# Tuning a nanobody against a bacterial DUF503 protein

The target, a bacterial DUF503 domain-containing protein: MAKMVILIGKIRVRLPYVHSLKEKRKTVKTLTARIIRHHGASVREVGAQELLQMMEIGFSLTTLSEMEARDMVYRIEQTIWNTIESEGELIKYETQCILPKVREN

The starting binder, a 119-residue nanobody (VHH): QVQLVESGGGLVQAGGSLRLSCGASGTTSEIRRMGWYRQASGKQRELVASIFRTGGTNYADSVKGRFTISRDNAKNTVYLQMNSLKPEDTAVYYCKADQSLGGIVDPYWGQGTQVTVSS

Backbone model:
Amino acid sequence: MAKMVILIGKIRVRLPYVHSLKEKRKTVKTLTARIIRHHGASVREVGAQELLQMMEIGFSLTTLSEMEARDMVYRIEQTIWNTIESEGELIKYETQCILPKVREN
Amino acid sequence: QVQLVESGGGLVQAGGSLRLSCGASGTTSEIRRMGWYRQASGKQRELVASIFRTGGTNYADSVKGRFTISRDNAKNTVYLQMNSLKPEDTAVYYCKADQSLGGIVDPYWGQGTQVTVSS
């Protein structure tokens, strides 16, 4: 029996070696695209737009159980680290599972 | 607080092997990622290998096929088996642990252990 569990998350990454908006936009685009492509999430930059050495990314995706959602938390975390590797630091990774209530007729 | 203690470094001939160990102590819950970084003299610190609590690994291209990272979650210990060592692998090797509590990711670093590969 399928269950709809929405996983949401907020990611904050420090980018100590970024010194231009062009460099920052490239890194934001790369991370965003990888999370979308590998995990099927909806992803947007949600803060720190004015800071060259910080990015904040929000995401959401639909899963079929709390267990699947928890697995996806770890998979997305790995994508984040593999994308930023030696050039950045993951400093916040906050996630929440939402069990939506849908009116039944 | 997490404390990391590395061991296993030393001097070895090219083509040889070493195994590094790093044990974590203190408040060790939710250490989700551990890894090895290295810094050669005059160079920027670089990732060598990392391993997630769930077993996923990542390797620098320069060490793929020669180095193997593994983790004992019960002991909160990470190992780096280094085979077919080259002079270019000479560096100080640092253990890192990334702990995630309440959505905050805190890094912890070891003191480093010297690896020297002679030709």

The site spans a helical surface of the target, including Tyr74, Glu77, Gln78, Trp81, Asn82 and Glu85, and a strand running from Leu90 to Glu94. The nanobody meets the helical part mainly with CDR1 and CDR2, while CDR3 pairs with the strand through backbone hydrogen bonds. Numbering is sequential along each chain, with no antibody scheme applied.

All structures and outcomes here are computed predictions, so real binding may differ. Every mutation is in the nanobody, and each variant is built on and compared with the current lead, meaning the best design up to that point.

## The CDR3 strand and the CDR2 edge

Against the target, Ile104 to Asp makes for a better predicted binder. The isoleucine in CDR3 only rests against target Lys92, whereas aspartate forms a salt bridge with it. Giving that positive charge a partner is the likely source of the gain. This variant becomes the current lead.

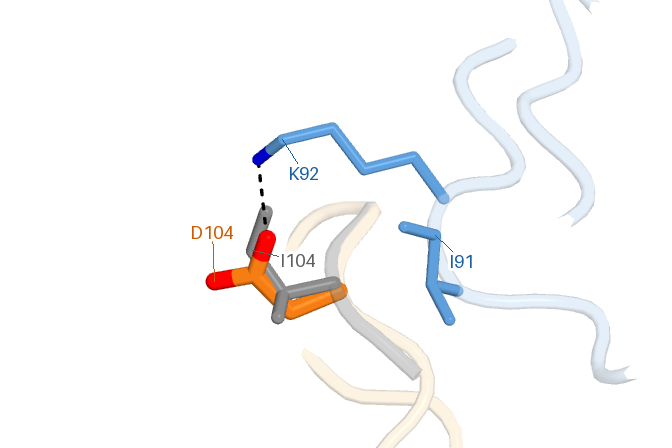
Ile104 to Asp beside target Ile91 and Lys92, with the old side chain in gray, the new one in orange and target residues in blue. Only one of the repeated predictions is pictured each time, with dashes for its possible hydrogen bonds; the discussion ignores those that don't recur across predictions.

Here's the takeaway for Thr54 to Asp: predicted binding holds about steady. This CDR2 threonine just grazes target Gln78, and aspartate makes a hydrogen bond to it. An exposed hydrogen bond competes with water, which may be why it adds so little. Thr54 stays.

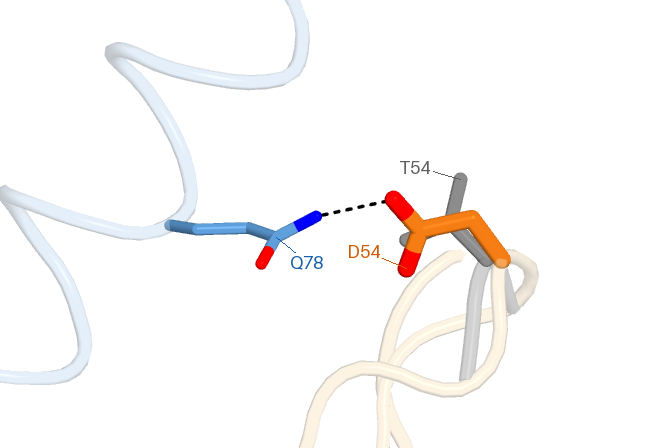
Thr54 to Asp next to target Gln78.

Next come Asn58 to Asp and Gly103 to Ser. Predicted affinity: much worse. In the current lead, Asn58 of CDR2 touches target Asn82 and hydrogen-bonds to Glu85, while Gly103 of CDR3 pairs backbone to backbone with target Tyr93. The variant has no reliable placement on the target. Aspartate could repel Glu85, or serine could disturb the strand pairing, but the two effects can't be separated.

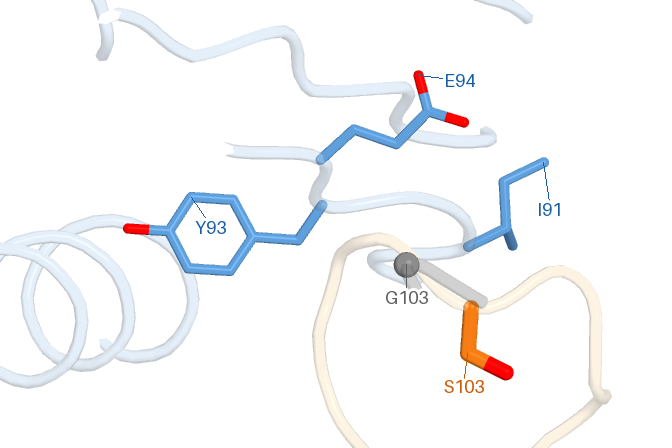
Gly103 to Ser, overlaid on the earlier pose, with target Ile91, Tyr93 and Glu94.

Combining Arg33 to Gly, Asn58 to Phe and Asp104 to Glu makes for a far worse predicted binder. The model can't settle on a complex, so only the old contacts offer clues. Glycine removes the CDR1 side chain lying against target Trp81, and phenylalanine can't replace the hydrogen bond to target Glu85. Glutamate keeps the charge facing target Lys92 but lengthens its reach. Any of these could contribute.

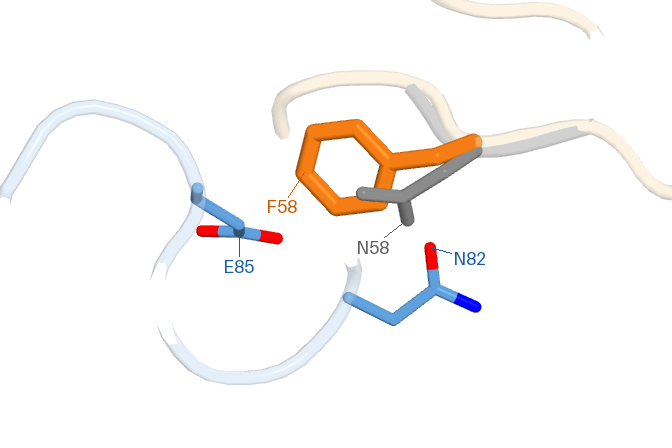
Asn58 to Phe, overlaid on the earlier pose, with target Asn82 and Glu85.

The takeaway for Thr54 to His with Val105 to Gln: predicted binding deteriorates sharply. Thr54 makes little contact in this lead, but Val105 of CDR3 nestles against target Leu90, Ile91 and Lys92 and shares a backbone hydrogen bond with Ile91. The variant's position is left uncertain. I suspect the polar glutamine, since valine suits both a strand and a greasy patch, though histidine isn't cleared.

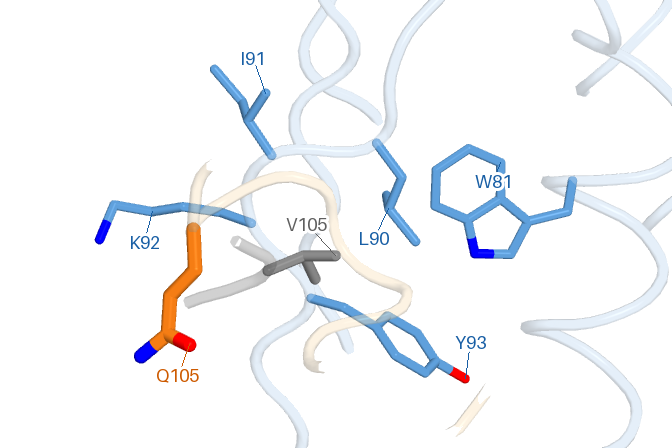
Val105 to Gln, overlaid on the earlier pose, with target Trp81 and Leu90 through Tyr93.

## CDR1 and the surface around target Tyr74 and Trp81

Now take Arg32 to Thr with Asp98 to Asn. Predicted affinity: improved. Arg32 in CDR1 contacts target Tyr74 and forms a salt bridge with Glu77; threonine touches both and hydrogen-bonds to Glu77. Asp98 in CDR3 lies against target Trp81, uncomfortably near the like charge of Glu89. Asparagine keeps the Trp81 contact and hydrogen-bonds to Glu89.

Relief of that repulsion is a plausible explanation, although neither mutation is tested alone. The binder's Phe52 also gains contact with target Asn82, and its Arg53 with target Tyr74. Both mutations go into the current lead.

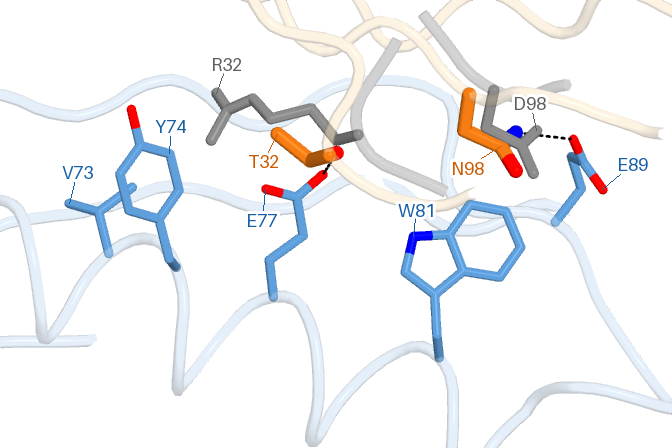
Arg32 to Thr and Asp98 to Asn, with target Val73, Tyr74, Glu77, Trp81 and Glu89.

Against the target, Glu30 to Pro, Arg33 to Pro and Asp104 to Leu together make for a much poorer predicted binder. The mutations remove Glu30's salt bridge to target Arg70 and hydrogen bond to Tyr74, Arg33's contact with target Trp81, and Asp104's salt bridge to target Lys92. Two prolines may also distort CDR1. No dependable complex emerges to show which matters most.

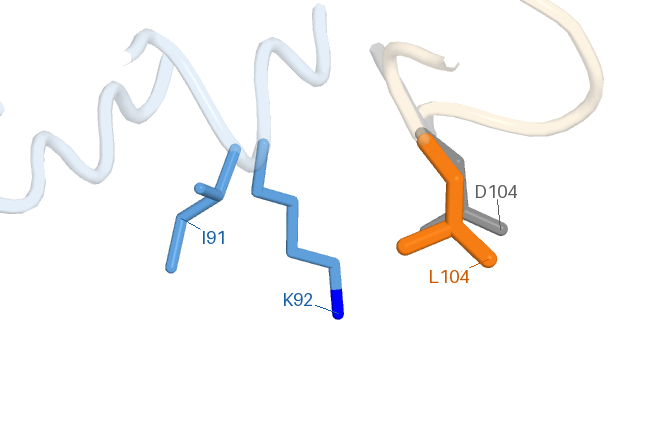
Asp104 to Leu beside target Ile91 and Lys92.

For Thr54 to Asn with Ser100 to Leu, the takeaway is that predicted binding hardly moves. In the current lead, Thr54 now sits against target Tyr74 and Arg75 and hydrogen-bonds to Gln78, while asparagine only brushes Gln78. In CDR3, position 100 trades a hydrogen bond to target Glu77 for a hydrophobic contact with Tyr93. The binder's Phe52 also slips off target Asn82. Gains and losses may cancel, and neither mutation is kept.

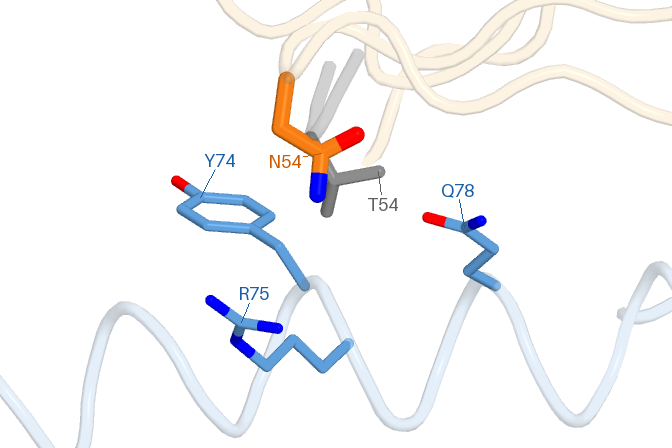
Thr54 to Asn among target Tyr74, Arg75 and Gln78.

## Strand pairing and the CDR2 face

Then there is Gly103 to Asn on its own. Predicted affinity: worse. The backbone hydrogen bond to target Tyr93 survives, and the new side chain even reaches target Glu94, so the contacts don't explain the drop. Perhaps the loop needs a backbone shape that glycine adopts most easily. Gly103 stays.

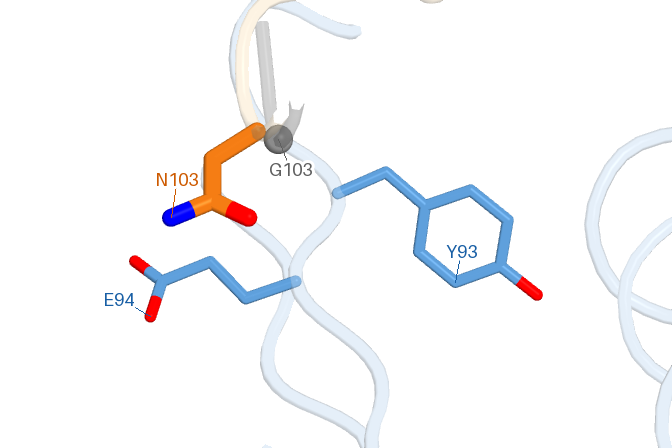
Gly103 to Asn beside target Tyr93 and Glu94.

The set of Arg33 to Leu, Arg53 to Ser and Val105 to Arg makes for a far weaker predicted binder. The two original arginines lie against target Trp81 and Tyr74 respectively, and Arg53 also hydrogen-bonds to Tyr74. Both become shorter, while a long charged residue replaces the valine facing target Leu90 and Ile91. The docking becomes unreliable, with no single mutation identifiable as the cause.

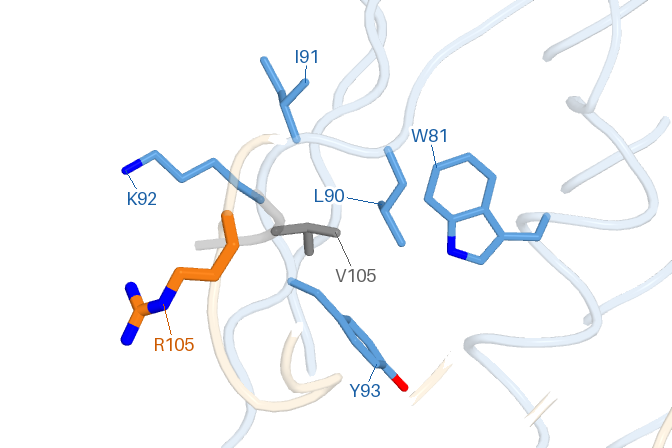
Val105 to Arg, overlaid on the earlier pose, with target Trp81 and Leu90 through Tyr93.

Here's the takeaway for Phe52 to Tyr with Asn58 to Gly: expected binding stays about level. Phe52 covers target Gln78, Trp81 and Asn82. Tyrosine still lies against the first two and hydrogen-bonds to Asn82 and Glu85, which may compensate for position 58 losing its own bond to Glu85. Elsewhere, binder Glu30 settles against target Tyr74 and binder Ser100 lets go of target Glu77. The current lead is unchanged.

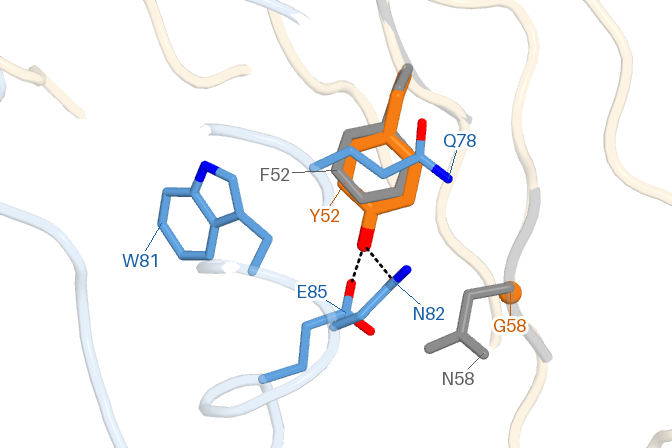
Phe52 to Tyr and Asn58 to Gly, with target Gln78, Trp81, Asn82 and Glu85.

Another variant pairs Arg53 to Lys with Asn98 to Arg. Predicted affinity: greatly reduced. Lysine keeps the charge but lacks the flat guanidinium group that suits a ring like target Tyr74. Arginine might seem a good partner for target Glu89, yet it is much larger than the asparagine tucked against Trp81. The model finds no convincing arrangement, so both explanations remain guesses.

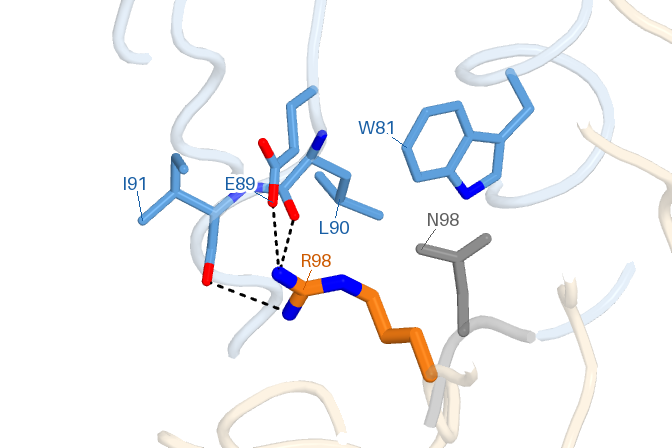
Asn98 to Arg, with target Trp81, Glu89, Leu90 and Ile91.

Against the target, Phe52 to Thr plus Gly103 to Lys makes for a far worse predicted binder. Threonine is probably too small to cover target Gln78, Trp81 and Asn82 as the ring does. Lysine adds a long side chain where the backbone pairs with target Tyr93, a position where asparagine alone already hurts the prediction. The complex is unresolved, and both mutations are suspects.

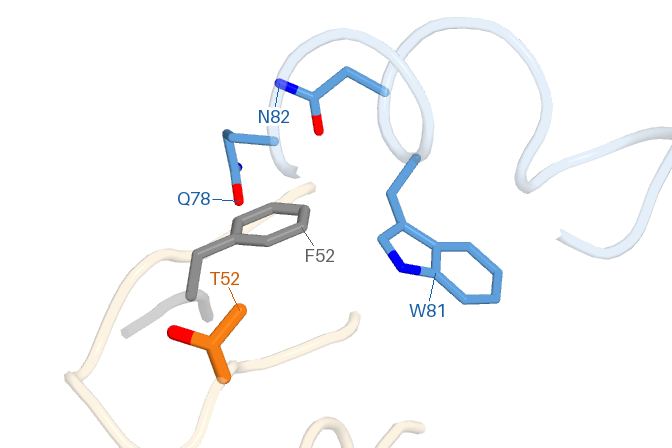
Phe52 to Thr facing target Gln78, Trp81 and Asn82.

The takeaway for Arg53 to Lys, Asn58 to Tyr and Val105 to Ala: predicted binding falls steeply. These alter the contact with target Tyr74, put a bulky ring where asparagine bonds to target Glu85, and shrink the side chain against target Leu90, Ile91 and Lys92. Without a trustworthy bound structure, their shares of the loss are unknown.

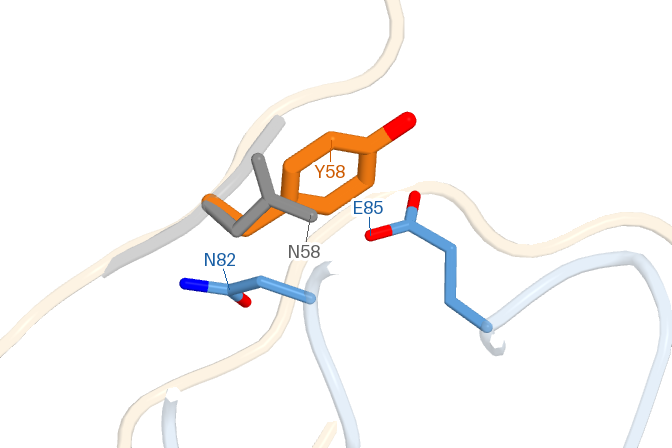
Asn58 to Tyr, overlaid on the earlier pose, with target Asn82 and Glu85.

## The neighborhoods of target Tyr93 and Glu85

Consider Glu30 to Thr, Ser100 to Leu and Asp106 to Thr together. Predicted affinity: improved. Leucine again exchanges serine's hydrogen bond to target Glu77 for contact with the Tyr93 ring. Thr30 gives up glutamate's bonds to target Arg70 and Tyr74, and position 106 makes no lasting target contact either way. Hydrogen bonds from binder Arg53 to target Tyr74 and binder Asn98 to target Glu89 also disappear.

The contacts alone don't account for the gain. Leucine may help, as may removing two negative charges near a site with several glutamates, but Leu100 gave no net benefit when paired with Asn54. All three mutations join the current lead.

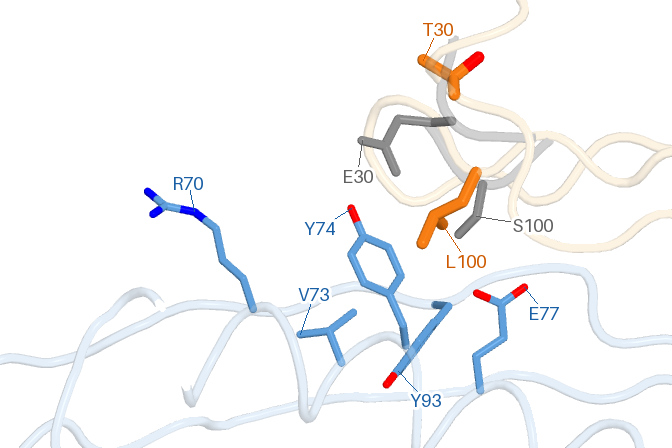
Ser100 to Leu and Glu30 to Thr, with target Arg70, Val73, Tyr74, Glu77 and Tyr93.

Asn58 to Thr combined with Asn98 to Gly makes for a much worse predicted binder. Asn58 now only skims target Asn82 and Glu85, and threonine actually gains a hydrogen bond to Asn82. Glycine, however, loses position 98's contact with target Trp81, and binder Phe52 pulls away from target Asn82. Uncovering the tryptophan or loosening CDR3 seems the likelier cost, though neither mutation is isolated.

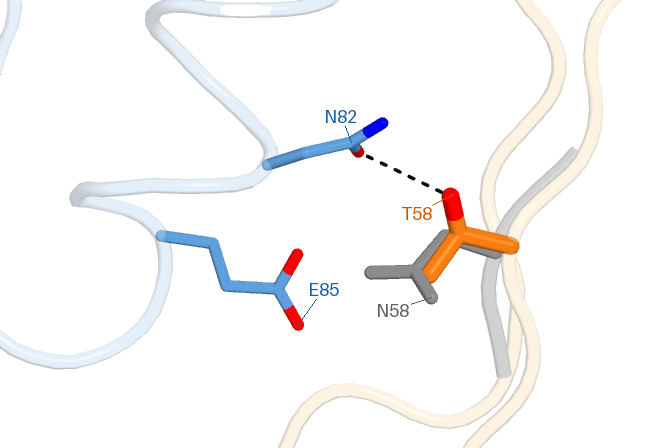
Asn58 to Thr beside target Asn82 and Glu85.

Here's the takeaway for Ser50 to Tyr with Gly103 to Leu: predicted binding deteriorates badly. The small CDR2 serine hydrogen-bonds to target Glu85, and tyrosine may not fit there. Leucine again replaces the glycine paired with target Tyr93. The model can't place this variant with any certainty, so either could be responsible, and the current lead stands.

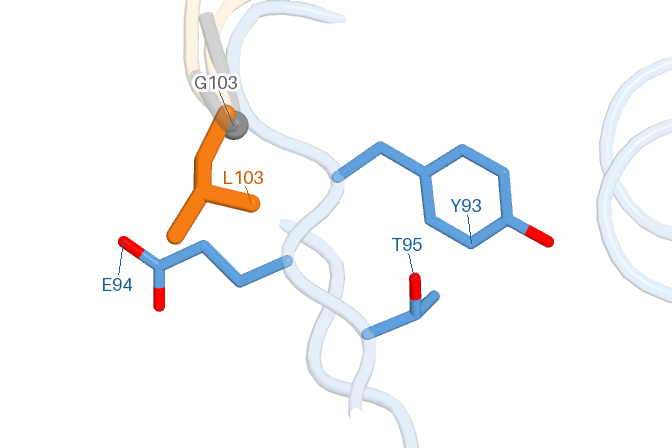
Gly103 to Leu, overlaid on the earlier pose, with target Tyr93, Glu94 and Thr95.

## The full interface

The best design overall carries Glu30 to Thr, Arg32 to Thr, Asp98 to Asn, Ser100 to Leu, Asp104 to Thr-free charge pairing through Ile104 to Asp, and Asp106 to Thr. It is predicted to bind far better than the starting nanobody, with a confidently modelled interface.

Its sequence: QVQLVESGGGLVQAGGSLRLSCGASGTTSTITRMGWYRQASGKQRELVASIFRTGGTNYADSVKGRFTISRDNAKNTVYLQMNSLKPEDTAVYYCKANQLLGGDVTPYWGQGTQVTVSS

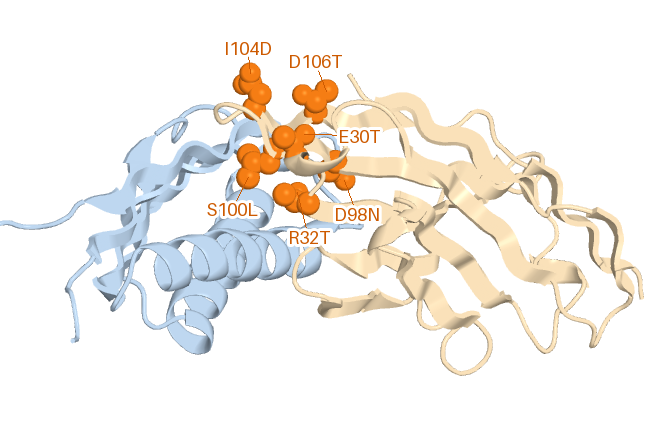
The whole final complex, with the target in pale blue, the binder in pale orange and side chains that differ from the start as orange spheres.

Along the target's strand, the predictions favor a CDR3 with glycine at 103 pairing with Tyr93, aspartate at 104 facing Lys92, and valine at 105 against Leu90 and Ile91. The single-mutation evidence is at 103 and 104. Leucine at 100 adds hydrophobic contact with target Tyr93.

On the helical surface, they favor covering target Trp81 with an aromatic residue at 52, arginine at 33 and a compact, neutral asparagine at 98. Target Glu85 takes a salt bridge from Arg33, a hydrogen bond from Ser50 and contact from framework Leu47. Binder Thr32, Arg53 and Thr54 surround target Tyr74, with the threonines hydrogen-bonding to Glu77 and Gln78 respectively. Position 54 tolerates some other small polar residues.

The predictions argue against replacing Gly103. More tentatively, since the evidence comes from combined mutations, they disfavor acidic residues facing target Glu85 or Glu89, bulky rings at 50 or 58, stripping side chains away from target Trp81, and polar or undersized replacements for Val105.